Mutations in a minibinder against Immunity protein 21

The target was Immunity protein 21 of a polymorphic toxin system from Streptomycetaceae.

Target sequence: MSLTWLETEGGPFIVVPRTSLSHWSGTEGDYDRACEVMDFAGVLALPDGAEALVLGDEPLSTAYLPAHRVLVRWYYAESEEGVADIIRAGLANAEWEEGPVLSTTGELVMFDAAYFGTEVGTLADSTTLELAAGRYRVDSTSIEPNDLTSFRVHRFVALA

Starting binder sequence: SLRDLIRYIKIFERWYDLYYRALYEYYYGDGRPRYRRLPYYTLDDYYDRMEEYRDRIRDALPEYLRELQ

Predicted starting complex, target first:
């Protein structure tokens, strides 16, 4: 299994419900709020009452693995070879830091926070996260199988 | 366009902050790694990205001024 890595132009990724994309104003407003998030992941309110997820303050290459419902962020590694297996193995023994709660109406879109949500269709670096509507706790961990390899990982844990 | 110009300014500010945070950690940090990527970013890489967006601002400004006319 190979991962599809997305990039930003230096800022954080933002994860916005598809139905709320018109409420993300990019560098003409909301980008500053996203850049101020200092945690691994943060949640921002949108004008329509929806919520967006911000992924860190570092410009890390990021991929979504739907089989595990996790976002994988490349901190450092010598090669892309075997990353999917590294992640699968690391998830079994991960120690999770519990994070913010994200409420969503369903399908989410991840893209560079610097852009308007309405620009997503023009971006090469965007992807869809298919989640059922509900509340999720976004947990974070690091997977470090050796001294030369580190991935930051975020999972979506459905809440009752 | 104005949107492009604003975006380049904000991204420049972002790389400026990242560069100076990395620079501070280089000189005053306790040796704990804060960020590493393979290929990893060096201080020069952060600086080069900041300069790239400075240049994009410089190139976009004449276009914006023409659009105001």
């Amino acid at each position: 299994m190979s991962l599809t890595w997305l990039e930003t132009e230096g800022g954080p990724f933002i994860v916005v419900p598809r139905t709320s994309l018109s409420h993300w104003s990019g560098t003409e407003g909301d980008y500053d709020r996203a850049c101020e998030v200092m945690d691994f992941a943060g949640v921002l309110a949108l004008p329509d009452g929806a919520e967006a997820l911000v992924l860190g303050d570092e410009p890390l290459s990021t991929a979504y693995l739907p089989a595990h419902r996790v976002l994988v962020r490349w901190y450092y590694a010598e090669s892309e070879e075997g990353v999917a297996d590294i992640i699968r193995a690391g998830l079994a023994n991960a120690e999770w830091e519990e994070g913010p709660v994200l409420s969503t109406t369903g399908e989410l879109v991840m893209f560079d926070a610097a852009y308007f949500g309405t620009e997503v269709g023009t971006l090469a670096d965007s992807t869809t996260l298919e989640l059922a509507a509900g509340r999720y706790r976004v947990d974070s961990t690091s997977i470090e199988p050796n001294d030369l390899t580190s991935f930051r990982v975020h999972r979506f844990v459905a809440l009752a | 366009s104005l949107r492009d110009l604003i975006r380049y300014i904000k991204i420049f500010e972002r790389w400026y902050d990242l560069y100076y945070r990395a620079l501070y950690e280089y000189y005053y940090g306790d040796g704990r790694p804060r960020y590493r990527r393979l290929p990893y970013y060096t201080l020069d890489d952060y600086y080069d990205r900041m300069e790239e967006y400075r240049d994009r601002i410089r190139d976009a400004l004449p276009e914006y001024l023409r659009e105001l006319q």

All structures here were modeled, so every effect on binding should be read as a prediction, not a measurement.

Mutant 1. The starting design, the first baseline, received R7M, R37L and R49N. In the binder's first helix, R7 had formed a salt bridge with target E119, hydrogen-bonded to the A114 backbone and rested against T27 and Y115. Loop residue R37 had grazed target Y75 and Y76, while R49, in the second helix, had no lasting partner. The mutant was expected to be a weaker binder. The pose shifted, and M7 kept the packing but neither polar bond, suggesting that a greasy chain could not replace arginine's charged tip.

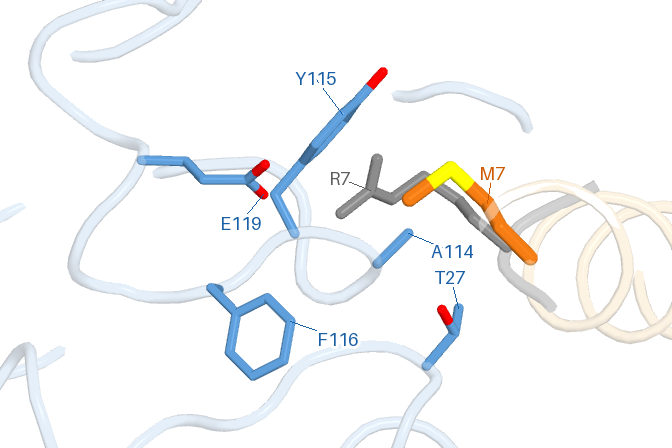
R7M near target T27, A114, Y115 and E119, with the old side chain gray, the new one orange and target residues blue. Throughout, dashed lines are the polar contacts of just the one model drawn; only those that persist from model to model count as bonds in the text.

Mutant 2. I6Y replaced a first-helix isoleucine that lay against target E28. Predicted binding was essentially unchanged, and the baseline stayed. The tyrosine reached target T27 as well as E28, but the extra surface apparently added little.

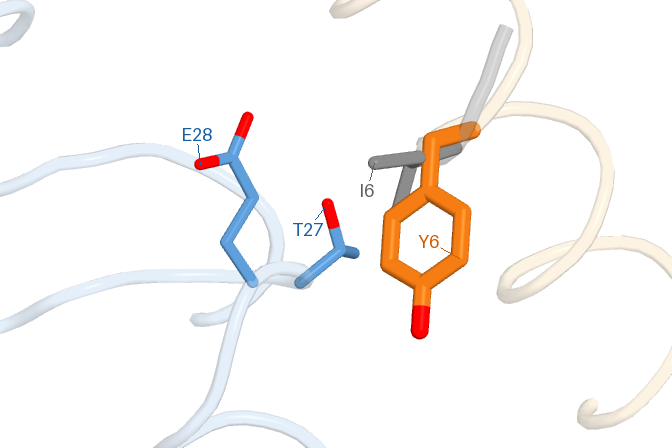
I6Y beside target T27 and E28.

Mutant 3. R3N, R14Q and L18A all fell in the first helix. R3 had paired with target E28 and E119 and leaned on F116. R14 had lain over target G10 and G11, hydrogen-bonding to the G10 and D57 backbones, and L18 had met target P59. A much weaker binder was expected. In a shifted pose, N3 only brushed the target, Q14 kept the glycine packing without the hydrogen bonds, and A18 lost contact. The shorter side chains probably fell short of their partners, though their separate costs were unknown.

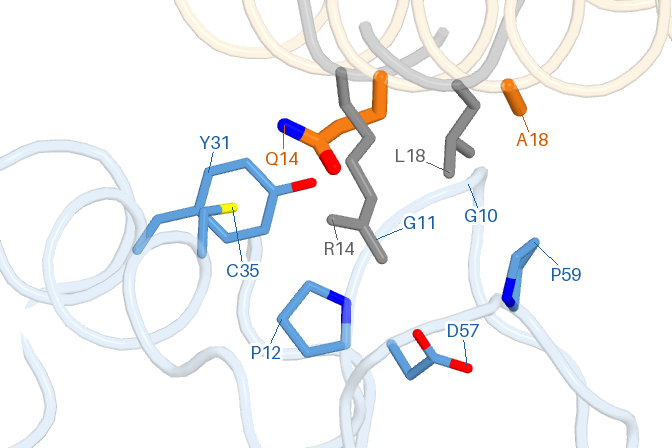
R14Q and L18A near target G10, G11, D57 and P59.

Mutant 4. I6G removed the side chain that touched target E28. The mutant was expected to bind about as well as the baseline, which was retained. Glycine made no lasting contact. With both a larger and a smaller residue tolerated, position 6 appeared to contribute little.

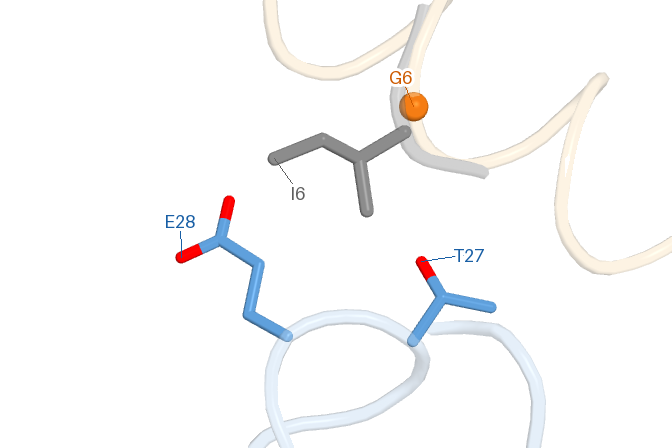
I6G beside target T27 and E28.

Mutant 5. I11V and R14F in the first helix were combined with L38V in the loop. I11 had sat against target E9 and A114, R14 had bonded to the target backbone at G10 and D57, and L38 had skimmed target Y76. This combination was expected to be a weaker binder. V11 no longer reached A114, V38 had no partner, and binder R7 traded target E119 for E9. F14 covered target G10, G11 and P59, but a ring without hydrogen-bond donors was probably a poor match for backbone carbonyls.

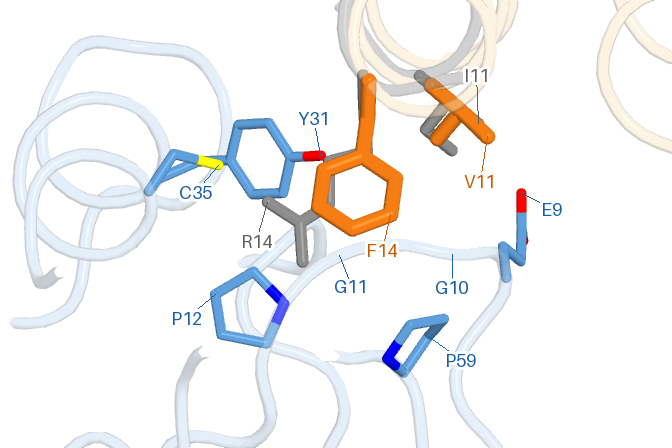
R14F and I11V near target E9, G10, G11 and P59.

Mutant 6. L18A was joined by the loop mutations Y35E and R36A. L18 had touched target P59, Y35 had rested on target Y75 and hydrogen-bonded to it through the backbone, and R36 had grazed Y75 and Y76. The result was expected to be a weaker binder. None of the new residues held a contact. Lost packing may have mattered, as may the more negative charge of a loop facing an acidic target.

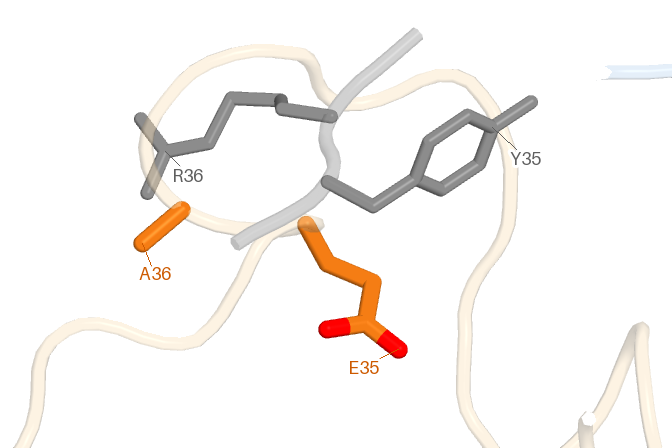
Y35E and R36A, with the old binder laid onto the new pose and no target residue close enough to draw.

Mutant 7. P33K, Y35R and L38A altered the loop. P33 had no lasting partner, Y35 had engaged target Y75, and L38 had lightly touched target Y76. The mutant was expected to be a stronger binder and became the baseline. None of the new residues made a steady contact, so direct contacts did not explain the gain. Two added positive charges may have attracted the acidic surface from a distance. The tyrosine at 35 was evidently not essential.

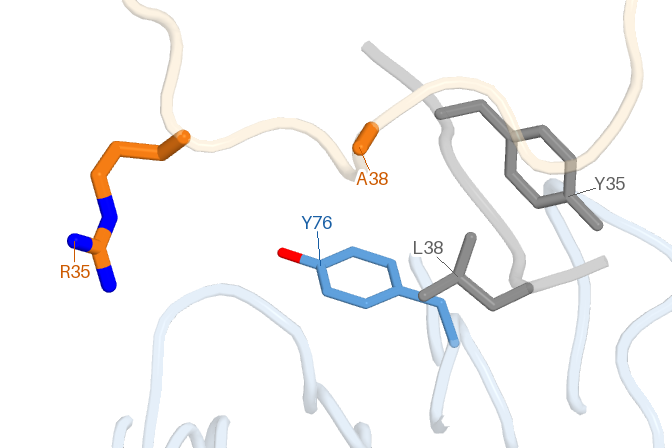
Y35R and L38A near target Y76, with the old binder laid onto the new pose.

Mutant 8. The new baseline received R3L, R14K and R37K. R3 had bridged target E28 and E119, R14 had bonded to the G10 and D57 backbones, and R37 had no regular partner. The prediction was for a weaker binder. L3 lay against target E28 and F116 without salt bridges, K14 kept the D57 bond but not the one to G10, and K37 brushed target Y75 and Y76. Lysine preserved the charge at 14, but probably could not span two carbonyls as arginine's broad guanidinium group had.

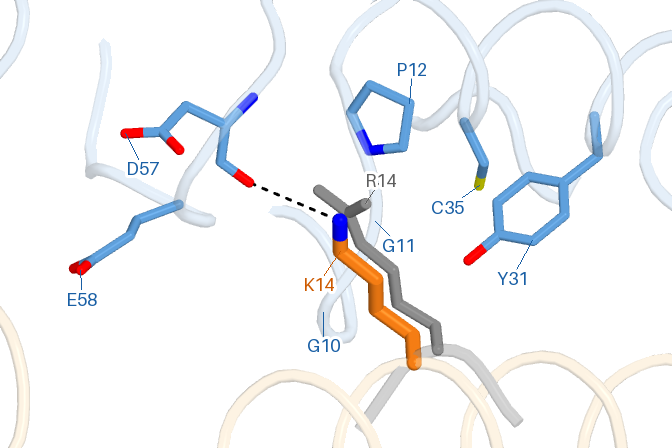
R14K near target G10, G11 and D57.

Mutant 9. R7S, Y41D and R49E were made together. R7 had bound target E119 and A114 while lying along T27 and Y115, loop residue Y41 had rested on target P59, and R49 had just reached target E9. This mutant was expected to be a weaker binder than the baseline. The pose moved, S7 hydrogen-bonded to T27 but reached nothing else, and neither new acid held a contact. Lost arginine bonds, lost ring packing and charge repulsion were all plausible causes.

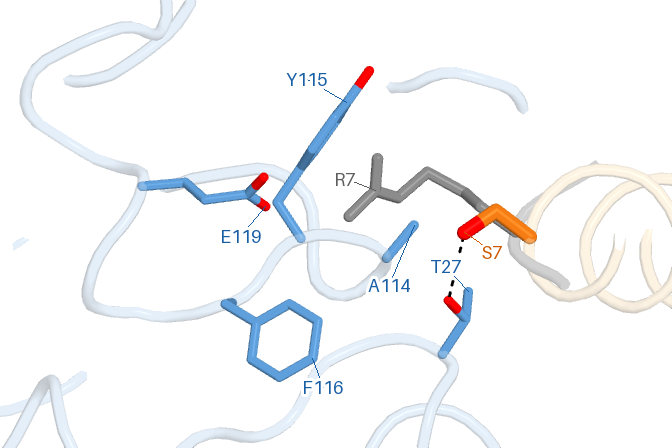
R7S near target T27, A114, Y115 and E119.

Mutant 10. R3Y, I11D and R14K changed three contacts on the first helix: R3 with target E28, E119 and F116, I11 with E9 and A114, and R14 with G10, G11 and D57. A far weaker binder was expected. The complex could not be modeled with confidence, so no new contacts could be assigned. An aspartate beside target E9 would probably be repelled, compounding the loss of two arginines.

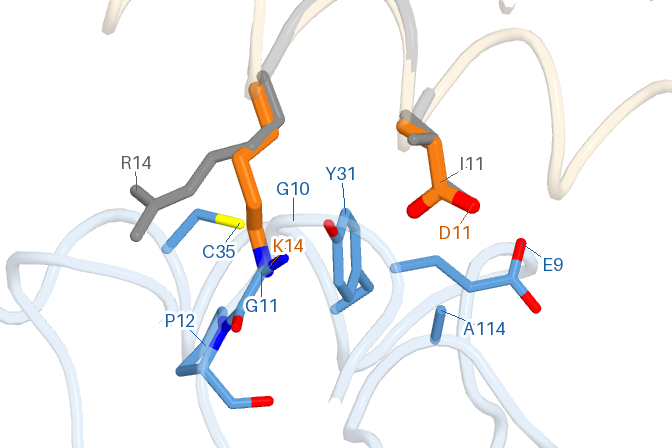
R14K and I11D near target E9, G10, G11 and A114, with the mutant laid onto the earlier design's pose.

Mutant 11. K10H and W15A in the first helix accompanied Y41F in the loop. K10 had paired with target D32 and lain against T27 and Y31. W15 had covered target E9, G10 and P59 and hydrogen-bonded to the E9 backbone, while Y41 had touched P59. The mutant was expected to be a much weaker binder. H10 kept its packing without the salt bridge, A15 touched nothing, and binder R14 left the target's glycines. Since F41 still met P59, the missing indole and charge were the likelier causes.

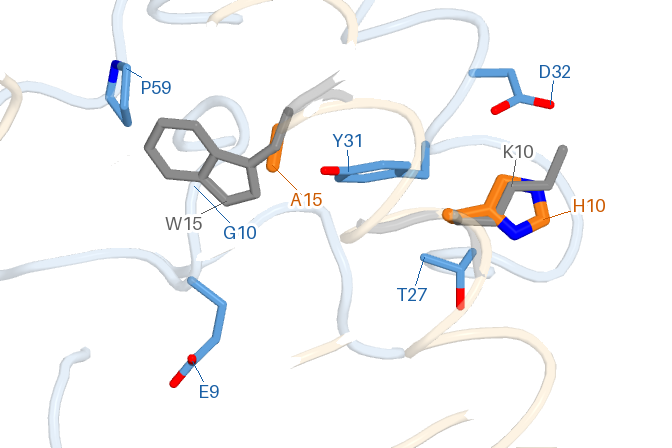
K10H and W15A near target E9, G10, T27, Y31, D32 and P59.

Mutant 12. P39R and Y40R in the loop were combined with Y53K and P62E in the second helix. Neither proline had a steady partner, Y40 had grazed target Y75, and Y53 had hydrogen-bonded to target E9. Expected to be a stronger binder, this mutant became the baseline. In a shifted pose, K53 formed a salt bridge with E9, and R40 lay against target L60 and Y75 with its backbone bonded to E58. R39 made only glancing contacts and E62 none. Better charge matching and a reseated loop probably helped, though no mutation was isolated.

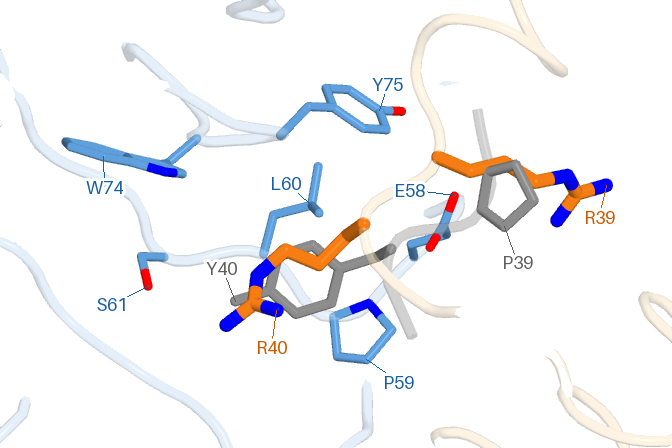
Y40R and P39R near target E58, L60 and Y75.

Mutant 13. L18Y alone replaced the first-helix leucine resting on target P59. It was expected to give a weaker binder. Y18 kept that contact and hydrogen-bonded to the target backbone at G10 and D57, but binder R14 lost its bond to G10. The tyrosine seemed to compete with the arginine for the same site, so its new bonds brought no net benefit.

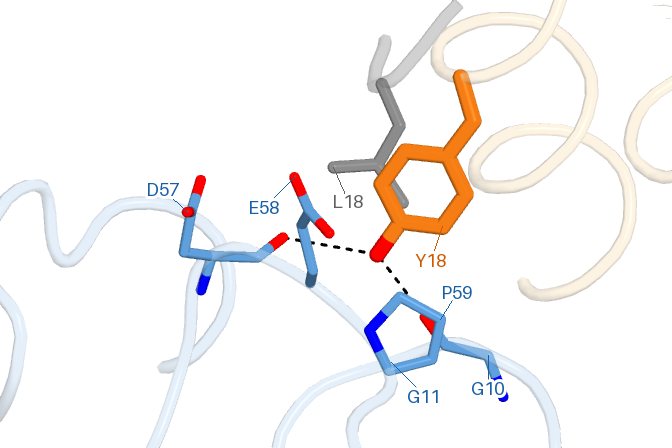
L18Y near target G10, D57 and P59.

Mutant 14. Y46L replaced a second-helix tyrosine that had hydrogen-bonded to target E58. A stronger binder was expected, and the mutation was carried into the baseline. L46 had no lasting target contact, but binder Y41 gained a backbone hydrogen bond to E58 and W15 regained its packing on target E9, while R3 lost its salt bridge to target E119. The smaller residue may have let neighboring parts of the binder settle more favorably.

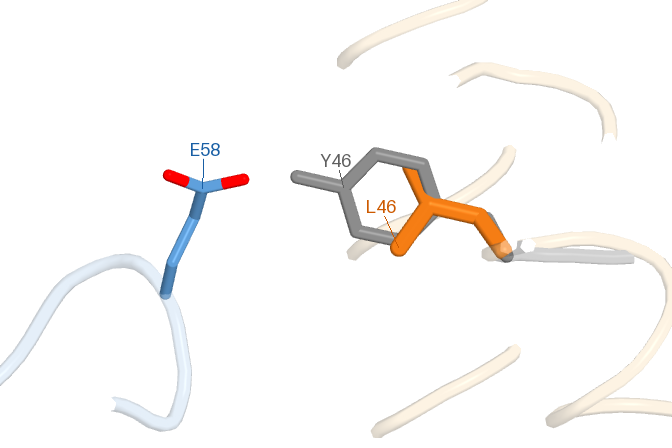
Y46L beside target E58.

Mutant 15. R3I, R7I, R37Q and R40I replaced four arginines. R3, R7 and R37 had formed salt bridges with target E28, E119 and D57, respectively, and R37 had also touched target F40. R40 had engaged target E58, L60 and Y75. The mutant was expected to be a far weaker binder, and no reliable pose emerged. Neutral replacements presumably removed too much attraction to the target's carboxylates, in both helix and loop.

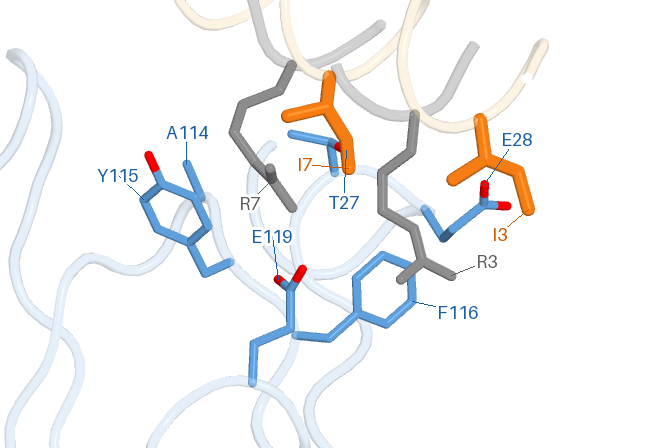
R7I and R3I near target E28, A114, F116 and E119.

Mutant 16. W15Y exchanged the first-helix tryptophan that covered target E9, G10 and P59 and bonded to the E9 backbone. This single mutation was expected to make a much weaker binder. Y15 still hydrogen-bonded to E9 and touched G10, but missed P59. The pose shifted, and binder R14 lost target G11 and D57. The indole's width and the placement of its NH probably held this region in register, a role that neither tyrosine nor alanine had filled.

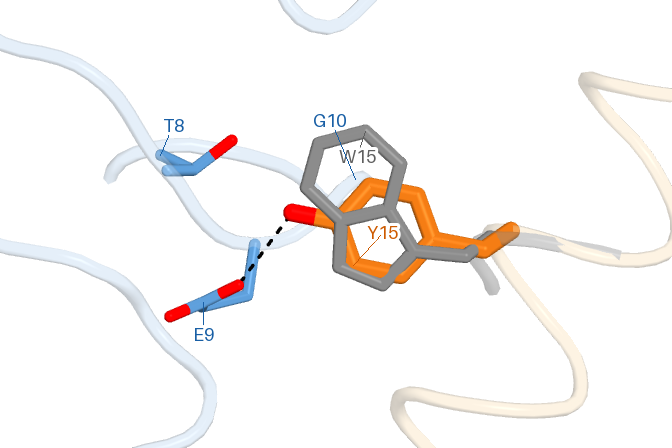
W15Y near target T8, E9 and G10, with the old binder laid onto the new pose.

The best design was mutant 14, which carried P33K, Y35R, L38A, P39R, Y40R, Y46L, Y53K and P62E. Its interface was modeled with confidence, and it was expected to be a far stronger binder than the starting design.

Final binder sequence: SLRDLIRYIKIFERWYDLYYRALYEYYYGDGRKRRRRARRYTLDDLYDRMEEKRDRIRDALEEYLRELQ

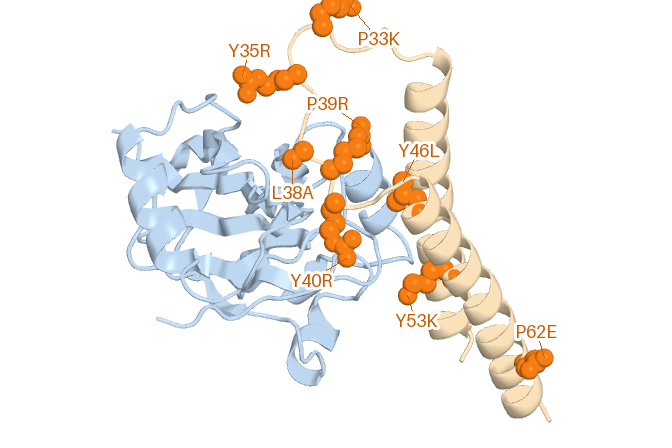
The final complex, with the target pale blue, the binder pale orange and the side chains that differ from the start as orange spheres.

The predictions favored a binder that met this acidic target with long, positive side chains around a small hydrophobic patch. In the first helix, the clearest preference was for tryptophan at 15, spanning target E9, G10 and P59. Beside it, the models favored arginine at 14 for the G10 and D57 backbones, isoleucine at 11 against E9 and A114, and leucine at 18 on P59. Binder R3, R7 and K10 supplied salt bridges to target E28, E119 and D32. Apart from positions 15 and 18, these preferences rested on combined mutations. Position 6 was permissive.

Elsewhere, the favored design placed binder R37 against target D57 and F40, A38 against Y75 and Y76, R40 against L60 and Y75, an aromatic residue at 41 on P59, and K53 opposite E9. Leucine was preferred to tyrosine at 46, despite making no steady target contact. The predictions argued against shrinking W15, neutralizing the interface arginines, placing acids near the target's carboxylates, and adding hydrogen-bond donors that competed for sites already occupied.